# A minibinder against ribosomal protein L23

The binder covers a mostly helical surface of eukaryotic ribosomal protein L23, where methionine, leucine and isoleucine side chains lie among acidic and other polar groups. All structures and outcomes here are computed rather than measured, and reflect how each variant's predicted interface is judged.

Target sequence: MDKYRIVRHPLTTEHAMKKIEDHNTLVFVCDNRASKPQIKKAVKQLYNVDCIKVNTLIRTDGLKKAYVKLKSEDDALEVANAIGII

Starting binder, 94 residues: MEIEELYRRFKEYDKGFEENMEFYEKKYEKLAEEGKDAYERVEGEEKERIRKLYESAYEILRKARESKGEEKKLYLRLFRRFLKLIFKKLLRNA

Structure prediction before any mutation:
């Protein structure tokens, strides 16, 4: 599964912005079959960012929401700004 | 002004920000301007990183001033967050 099928798009909702501010965490919509290791790899390939963990849940529409926490030396707001999601 | 005092003031304004965002908008902008002295002393790749953050902060402030209601609040919260990041980086380079 290539990285564009694994990670579909970021979320920019108010809740997602609070995750950036309060938890150093980016939020993405992913394919529901994407595993946490696959999401980790895709985020690294797409954005050159190392994450320390990925938490996921399944949305009612069948897609997967992924909470991608960055390492402390990386800042989620700075990354989000650089990759254009804000 | 020293960057430590700027960050202390930033944290003080942050206590009241959610209750009166328009009042603190101008105060945060003034802090951003005063931080430029510390920014000018930064060297190397970190200077470019901080410069980009300043660009984004001012663009967001501009969007906040063109917005109303909940959209304005979102932009003002983002402006504050960019400024916090700028000051933390300036502190590390002081």

At the start, the binder's helix 4 rests Leu78 on target Met17, Phe82 on target Leu77, Asn81 and Ile86, and Leu85 on target Asp75 and Glu78. Its Arg77, Arg81 and Lys89 form salt bridges with target Glu14, Asp75 and Glu78, respectively. From helix 3, binder Ser56 hydrogen-bonds to target Asn81.

Every change is in the binder. Each mutant is made from, and compared with, the baseline, meaning the best design so far.

## Helix 4 and the surface around target Leu77

The change under evaluation is F82I, and the mutant is predicted to bind more loosely than the baseline. Binder Phe82 lays its ring against target Leu77, Asn81 and Ile86, whereas the mutant has no reliable placement. Isoleucine is also hydrophobic, so its shorter shape, branched near the backbone, may be the problem. Phe82 stays.

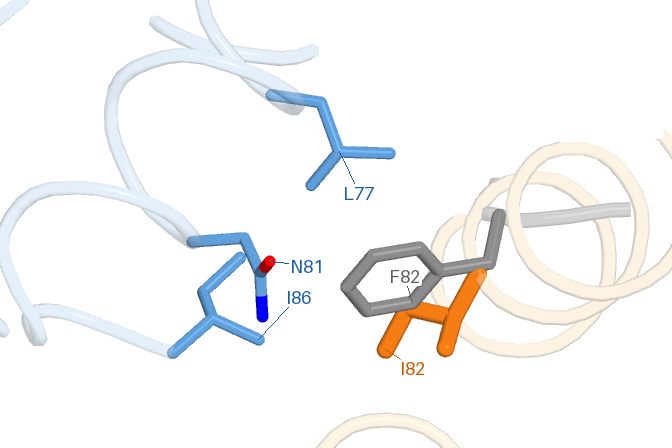
F82I beside target Leu77, Asn81 and Ile86, with the old side chain gray, the new one orange and target residues blue. Here and below, any dashes link polar atoms that lie close in one sampled model; some don't hold up in repeat predictions, and the text doesn't count them.

In this mutant, A57G+K89R renders the binder less sticky in the prediction, and both changes are dropped. Binder Lys89 pairs with target Glu78, while Ala57 in helix 3 has no lasting contact. The mutant's position is uncertain. Arginine keeps the charge but alters its geometry, and glycine can loosen a helix, so either could be responsible.

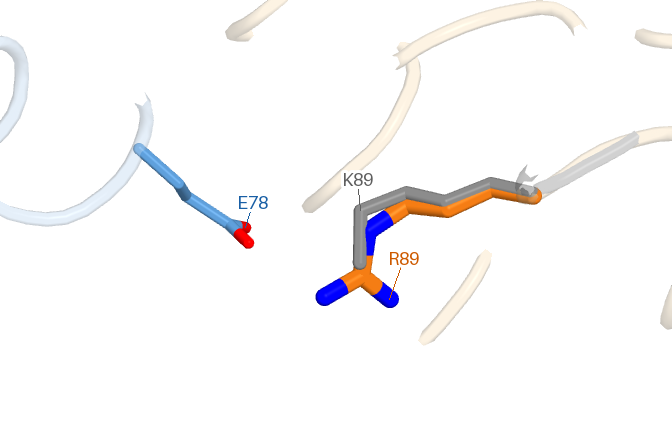
K89R near target Glu78, with the mutant laid onto the earlier design's pose.

Relative to the baseline, R81H+L85V makes the predicted interaction stronger. Binder Arg81 lies against target Glu21 and pairs with Asp75; histidine gives up that salt bridge and nestles against target Ile20, Glu21 and Leu77. Binder Val85 keeps leucine's contact with target Asp75 but leaves Glu78, which binder Leu53 now meets. Shorter side chains may let the helices seat better, though neither change is isolated. Both enter the baseline.

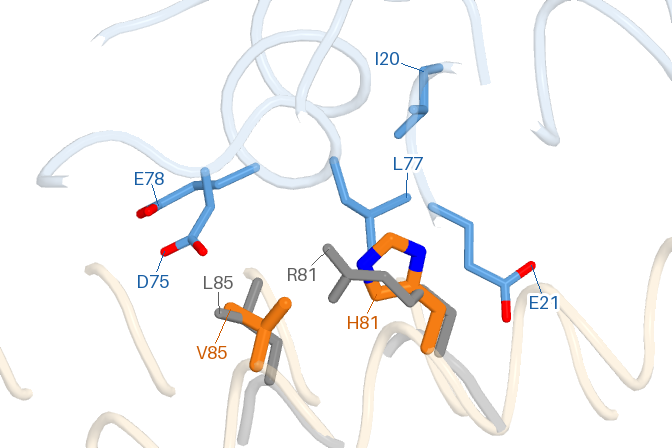
R81H+L85V among target Ile20, Glu21, Asp75, Leu77 and Glu78.

## The sides facing target Glu78 and Glu21

The binder is modified through L53K, and its predicted affinity falls sharply. Leu53, in binder helix 3, rests on target Glu78. Lysine might seem a natural partner for that acid, yet no dependable complex emerges, which suggests that nonpolar bulk matters more here than an opposite charge. Leucine is retained.

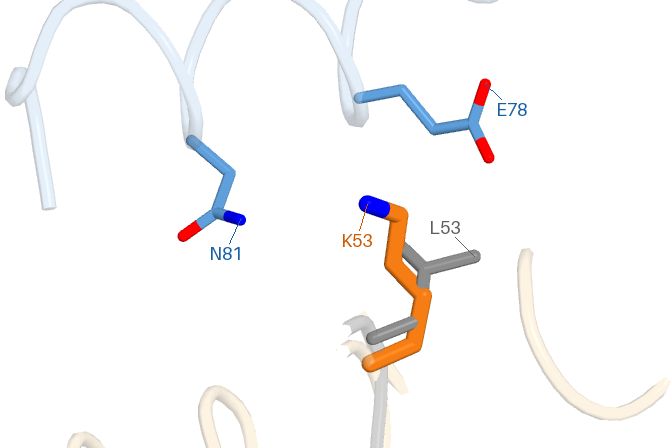
L53K beside target Glu78 and Asn81.

Next comes K52W+I60M+R77N, which is expected to bind far more loosely and is not kept. In the baseline, binder Lys52 brushes target Asn81, Ile60 brushes target Ile86, and Arg77 just reaches target Glu14 and Glu21. Light as these contacts are, the mutant has no clear docking position. Tryptophan's bulk or the loss of positive charge near an acidic surface could contribute.

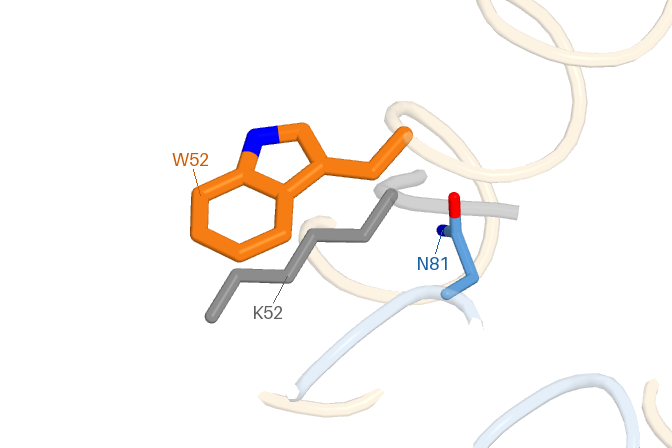
K52W next to target Asn81.

R49Y+L74N+H81Q leaves the modelled binder much less sticky, so the baseline stands. Binder Arg49 only grazes target Glu78 and Leu74 has no regular partner, but His81 sits against target Ile20, Glu21 and Leu77. Losing that ring may explain why the mutant cannot be placed with confidence, although asparagine, a poor helix former, could also disturb helix 4.

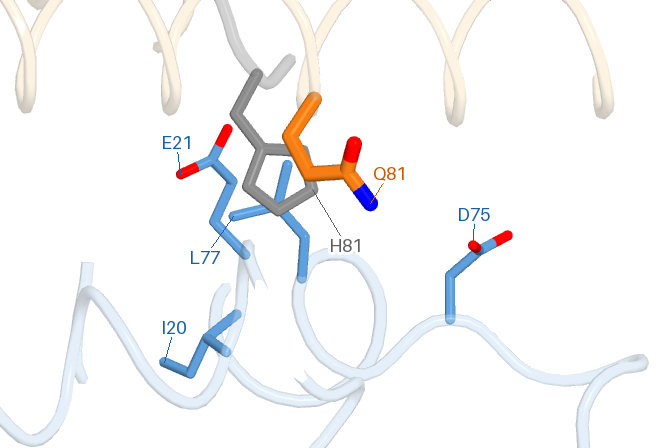
H81Q amid target Ile20, Glu21, Asp75 and Leu77.

Against the baseline, V85R makes the computed interaction far weaker. Binder Val85 touches target Asp75, but arginine yields no trustworthy bound arrangement despite the prospect of a salt bridge. Since leucine and valine are both accommodated, this helix 4 site probably suits a modest nonpolar group better than a long charged one. Valine remains.

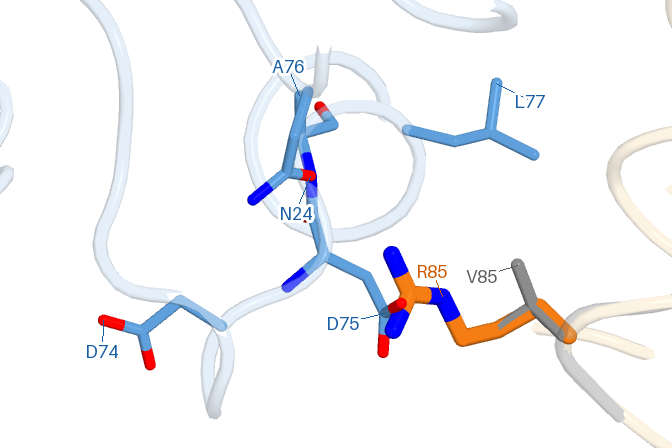
V85R laid onto the earlier design's pose, near target Asn24, Asp74, Asp75, Ala76 and Leu77.

With I60Q+H81F+K89V, predicted affinity drops steeply, and the mutant is set aside. It puts a polar group where binder Ile60 skims target Ile86, removes the ring nitrogens of binder His81 beside target Glu21, and takes away the lysine that pairs with target Glu78. Any of these could matter, and the resulting pose is too uncertain to separate them.

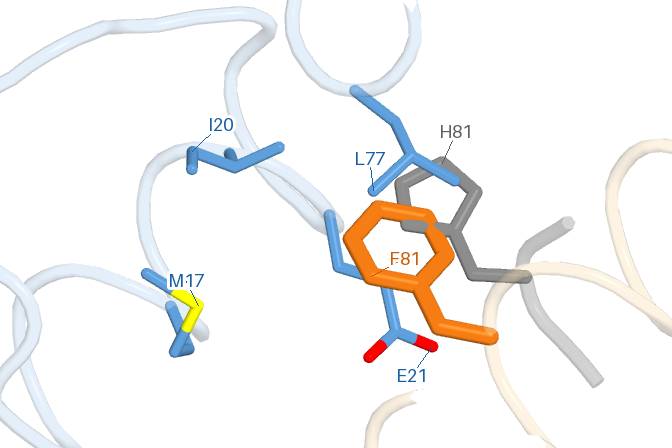
H81F with target Met17, Ile20, Glu21 and Leu77.

The change evaluated here is R49H, and the mutant is predicted to bind more tightly. Binder Arg49 in helix 3 grazes target Glu78, while histidine makes no consistent contact. Elsewhere, binder Leu53 moves from target Glu78 to Asn81, binder Leu74 meets target Lys18, and binder Arg77 settles on target Glu21. Binder His81 loses its packing on target Ile20 and Glu21. The gain thus seems indirect, perhaps a shift in seating. His49 joins the baseline.

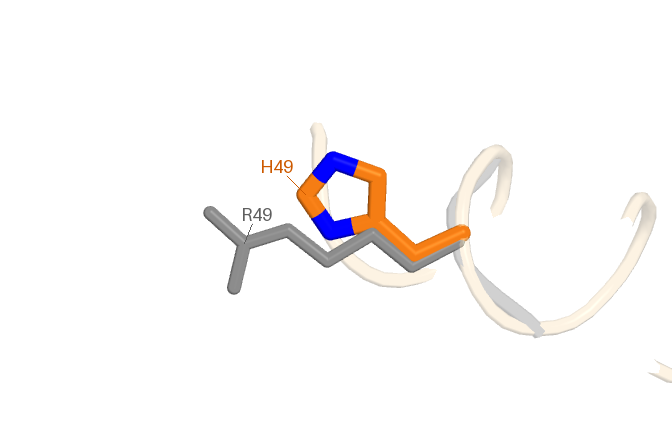
R49H with the old binder laid onto the new pose and no target residue close enough to draw.

## Around target Met17, Asn81 and Ile86

In this mutant, S56E+L78I renders the binder far less sticky by prediction, and neither change is kept. Binder Ser56 hydrogen-bonds to target Asn81 and the backbone of Ile86, while binder Leu78 lies on target Met17 and Ile86. No convincing pose remains. Glutamate may be too large for serine's close approach, and isoleucine's branching may fit the hydrophobic patch poorly.

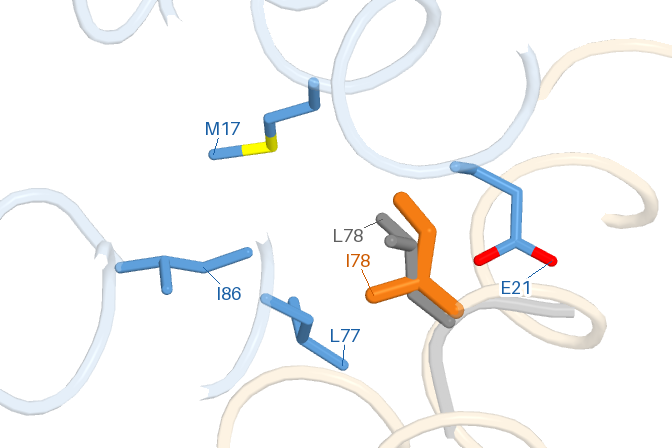
L78I laid onto the earlier design's pose, with target Met17, Glu21, Leu77 and Ile86.

Relative to the baseline, E71R+Y75K+F82V makes the predicted interaction much weaker. Replacing binder Glu71 should relieve repulsion from target Glu14, but helix 4 also loses Tyr75's light touch on target Met17 and Phe82's packing on target Leu77, Asn81 and Ile86. The mutant finds no settled position and is discarded. Valine's resemblance to isoleucine makes F82V a suspect, though an unproven one.

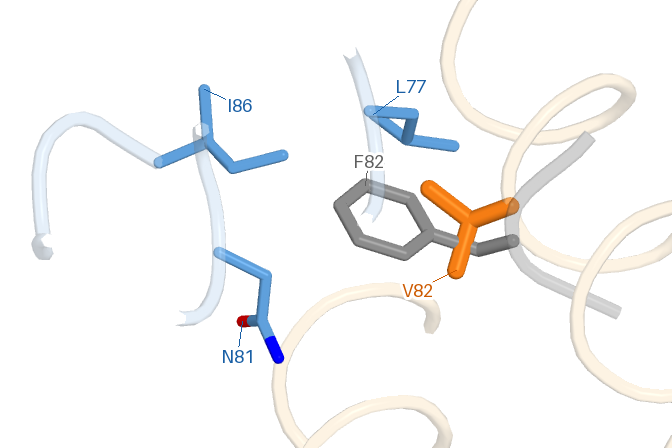
F82V facing target Leu77, Asn81 and Ile86.

The binder is altered through L53A+E71A, and its computed affinity falls a long way. Binder Ala53 only skims target Asn81, where leucine fits snugly, and binder Leu78 loses its hold on target Ile86. Binder Ala71 removes the like charge beside target Glu14 but hardly reaches it. Lost packing plausibly outweighs any electrostatic relief, and the baseline is unchanged.

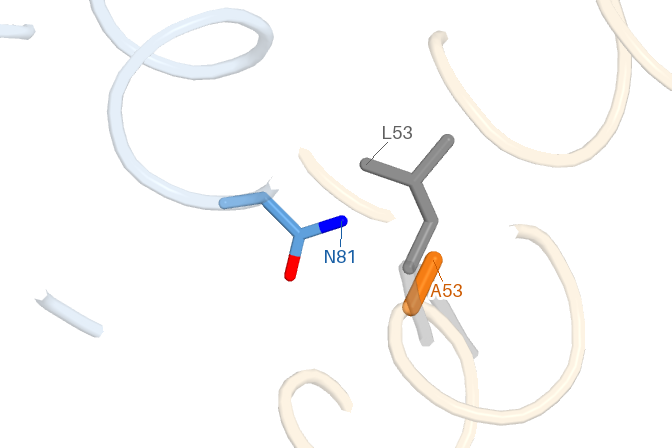
L53A alongside target Asn81.

The next mutant is H49M+S56G+E59K, a tighter binder than the baseline in the prediction. All three changes lie in helix 3. Met49, like histidine, has no stable contact; Gly56 trades serine's hydrogen bonds for a light touch on target Asn81 and Ile86; and Lys59 just reaches target Ile86.

The backbone of binder Lys52 now hydrogen-bonds to target Asn81, which binder Leu53 leaves. Binder Leu74 gains target Glu21, and binder Leu78 shifts from target Met17 and Ile86 to Leu77. Glycine may let the helix approach more closely, but its share cannot be separated out. All three changes carry forward.

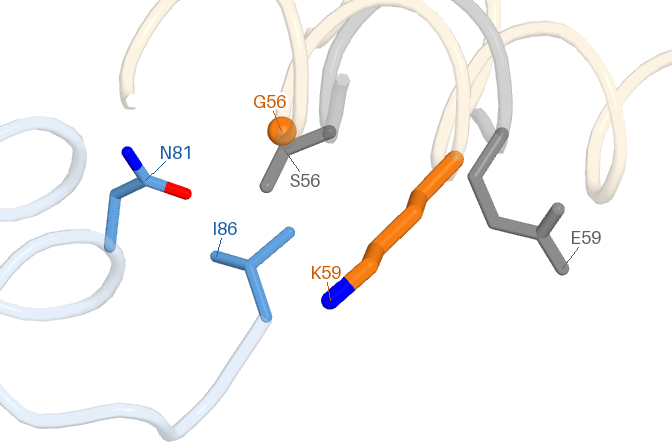
S56G+E59K near target Asn81 and Ile86.

G56M+E71K+Y75I makes the modelled binder far less sticky and is not adopted. Binder Gly56 lies close to target Asn81 and Ile86, so methionine may crowd them. Binder Glu71 leans on target Glu14 despite their shared charge, and binder Tyr75 grazes target Glu14 and Met17. Even with that charge reversed, the mutant lacks a credible binding position.

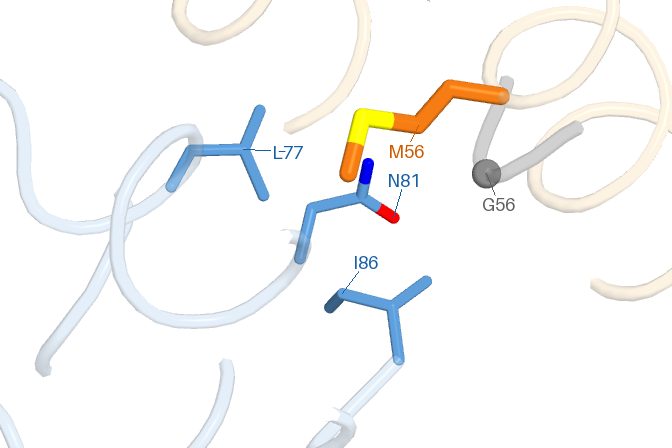
G56M laid onto the earlier design's pose, beside target Leu77, Asn81 and Ile86.

Compared with the baseline, F82Q makes the predicted interaction neither clearly stronger nor weaker. Glutamine exchanges the ring's packing on target Leu77, Asn81 and Ile86 for a hydrogen bond to Asn81. Binder Lys52 loses its backbone bond to that residue, but binder Leu53 returns to it, and binder Tyr75 and Leu78 rest on target Met17. These gains appear to offset the losses, so a ring is not essential in this background. The baseline keeps Phe82.

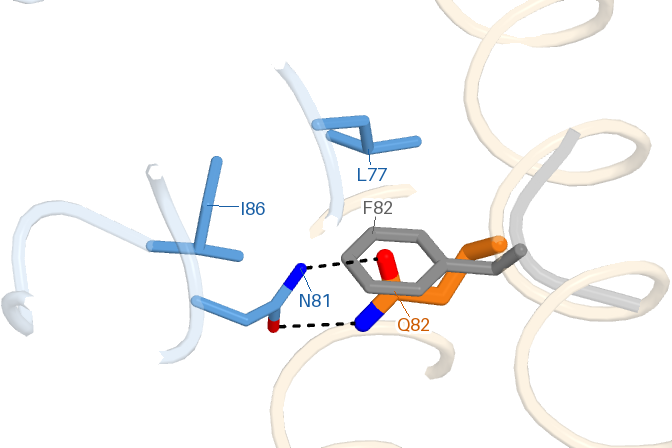
F82Q with target Leu77, Asn81 and Ile86.

When the binder is modified through I60W, its expected affinity falls sharply. Binder Ile60 in helix 3 now sits against target Ile86, a match of two aliphatic side chains. With tryptophan the complex is poorly defined, probably because the large indole does not fit that space. Isoleucine stays.

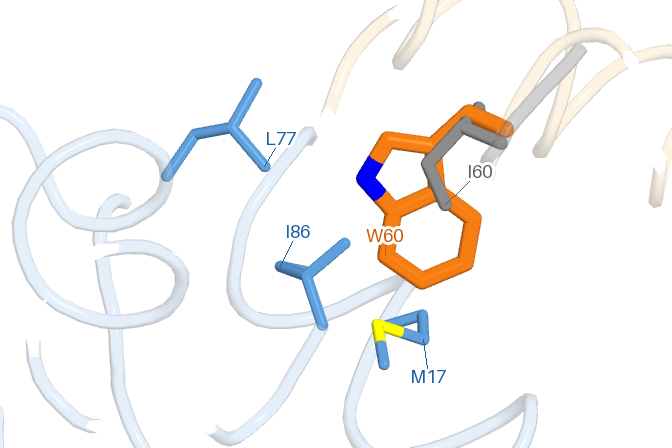
I60W laid onto the earlier design's pose, near target Met17, Leu77 and Ile86.

## Helix 1 and the main binding face

Under evaluation here is E19Y, and the mutant is predicted to bind about as tightly as the baseline. Neither glutamate nor tyrosine at this helix 1 position makes lasting contact with the target, which fits the lack of effect. The change is not carried forward.

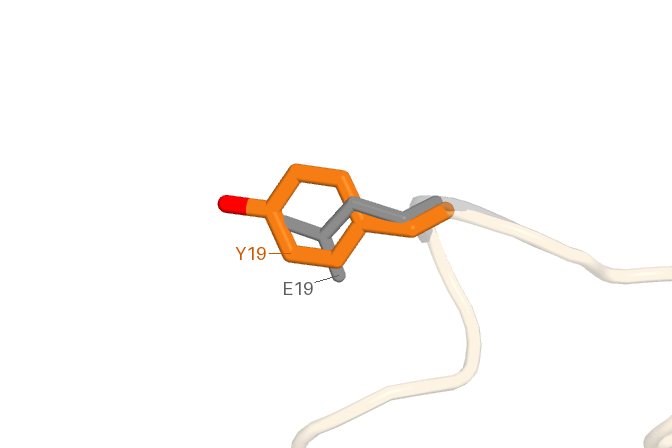
E19Y, with no target residue near enough to be drawn.

In this mutant, K52R+R77Y+F82V renders the binder much less sticky in the prediction, leaving the baseline in place. Binder Lys52 bonds to target Asn81 through its backbone, which arginine could in principle preserve. Likelier causes are the loss of binder Arg77's charge beside target Glu21, and valine's short reach toward target Leu77, Asn81 and Ile86. The mutant's placement is too doubtful to confirm either.

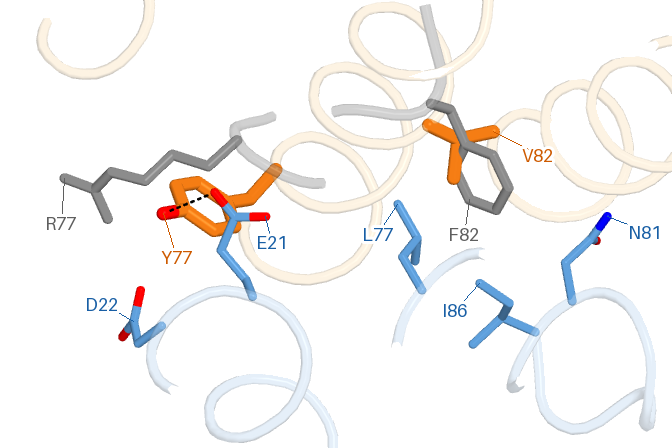
R77Y+F82V among target Glu21, Asp22, Leu77, Asn81 and Ile86.

## The interface as a whole

The best design is the baseline established by H49M+S56G+E59K. It differs from the start by R49M+S56G+E59K+R81H+L85V and is predicted to bind far better, with a confidently modelled interface.

Final binder: MEIEELYRRFKEYDKGFEENMEFYEKKYEKLAEEGKDAYERVEGEEKEMIRKLYEGAYKILRKARESKGEEKKLYLRLFRHFLKVIFKKLLRNA

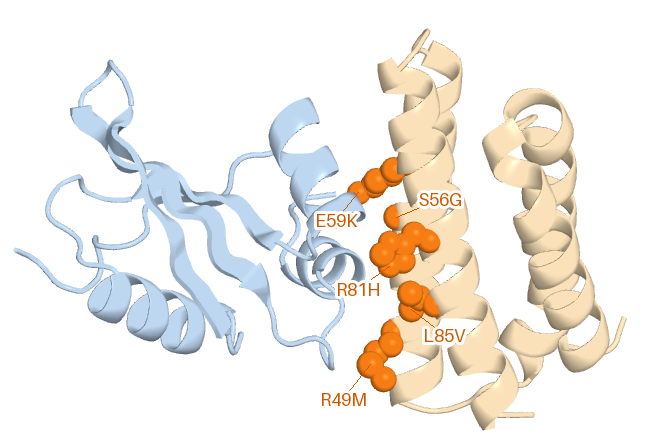
The whole final complex, with the target pale blue, the binder pale orange and side chains that differ from the start as orange spheres.

The predictions favor close packing of binder helix 4 around target Leu77. Binder His81 supplies a compact polar ring that touches this leucine and hydrogen-bonds to target Glu21 and Asp75. Binder Leu74 and Leu78 add nonpolar cover across target Met17, Lys18, Glu21 and Leu77. Binder position 82 suits phenylalanine or, in the final background, glutamine, and position 85 suits a small nonpolar group. Binder Arg77 and Lys89 meet target Glu21 and Glu78, though neither is tested alone.

On binder helix 3, the predictions favor Leu53, a moderate aliphatic group at 60 against target Ile86, and histidine over arginine at 49. Methionine at 49, glycine at 56 and lysine at 59 are favored as a set, which brings a backbone hydrogen bond to target Asn81.

The changes to avoid are isoleucine and probably valine at binder position 82, tryptophan at 60, and probably long side chains at 56. Nearby target acids are not reason enough to add positive charge: lysine at 53 and arginine at 85 each sharply weaken predicted binding.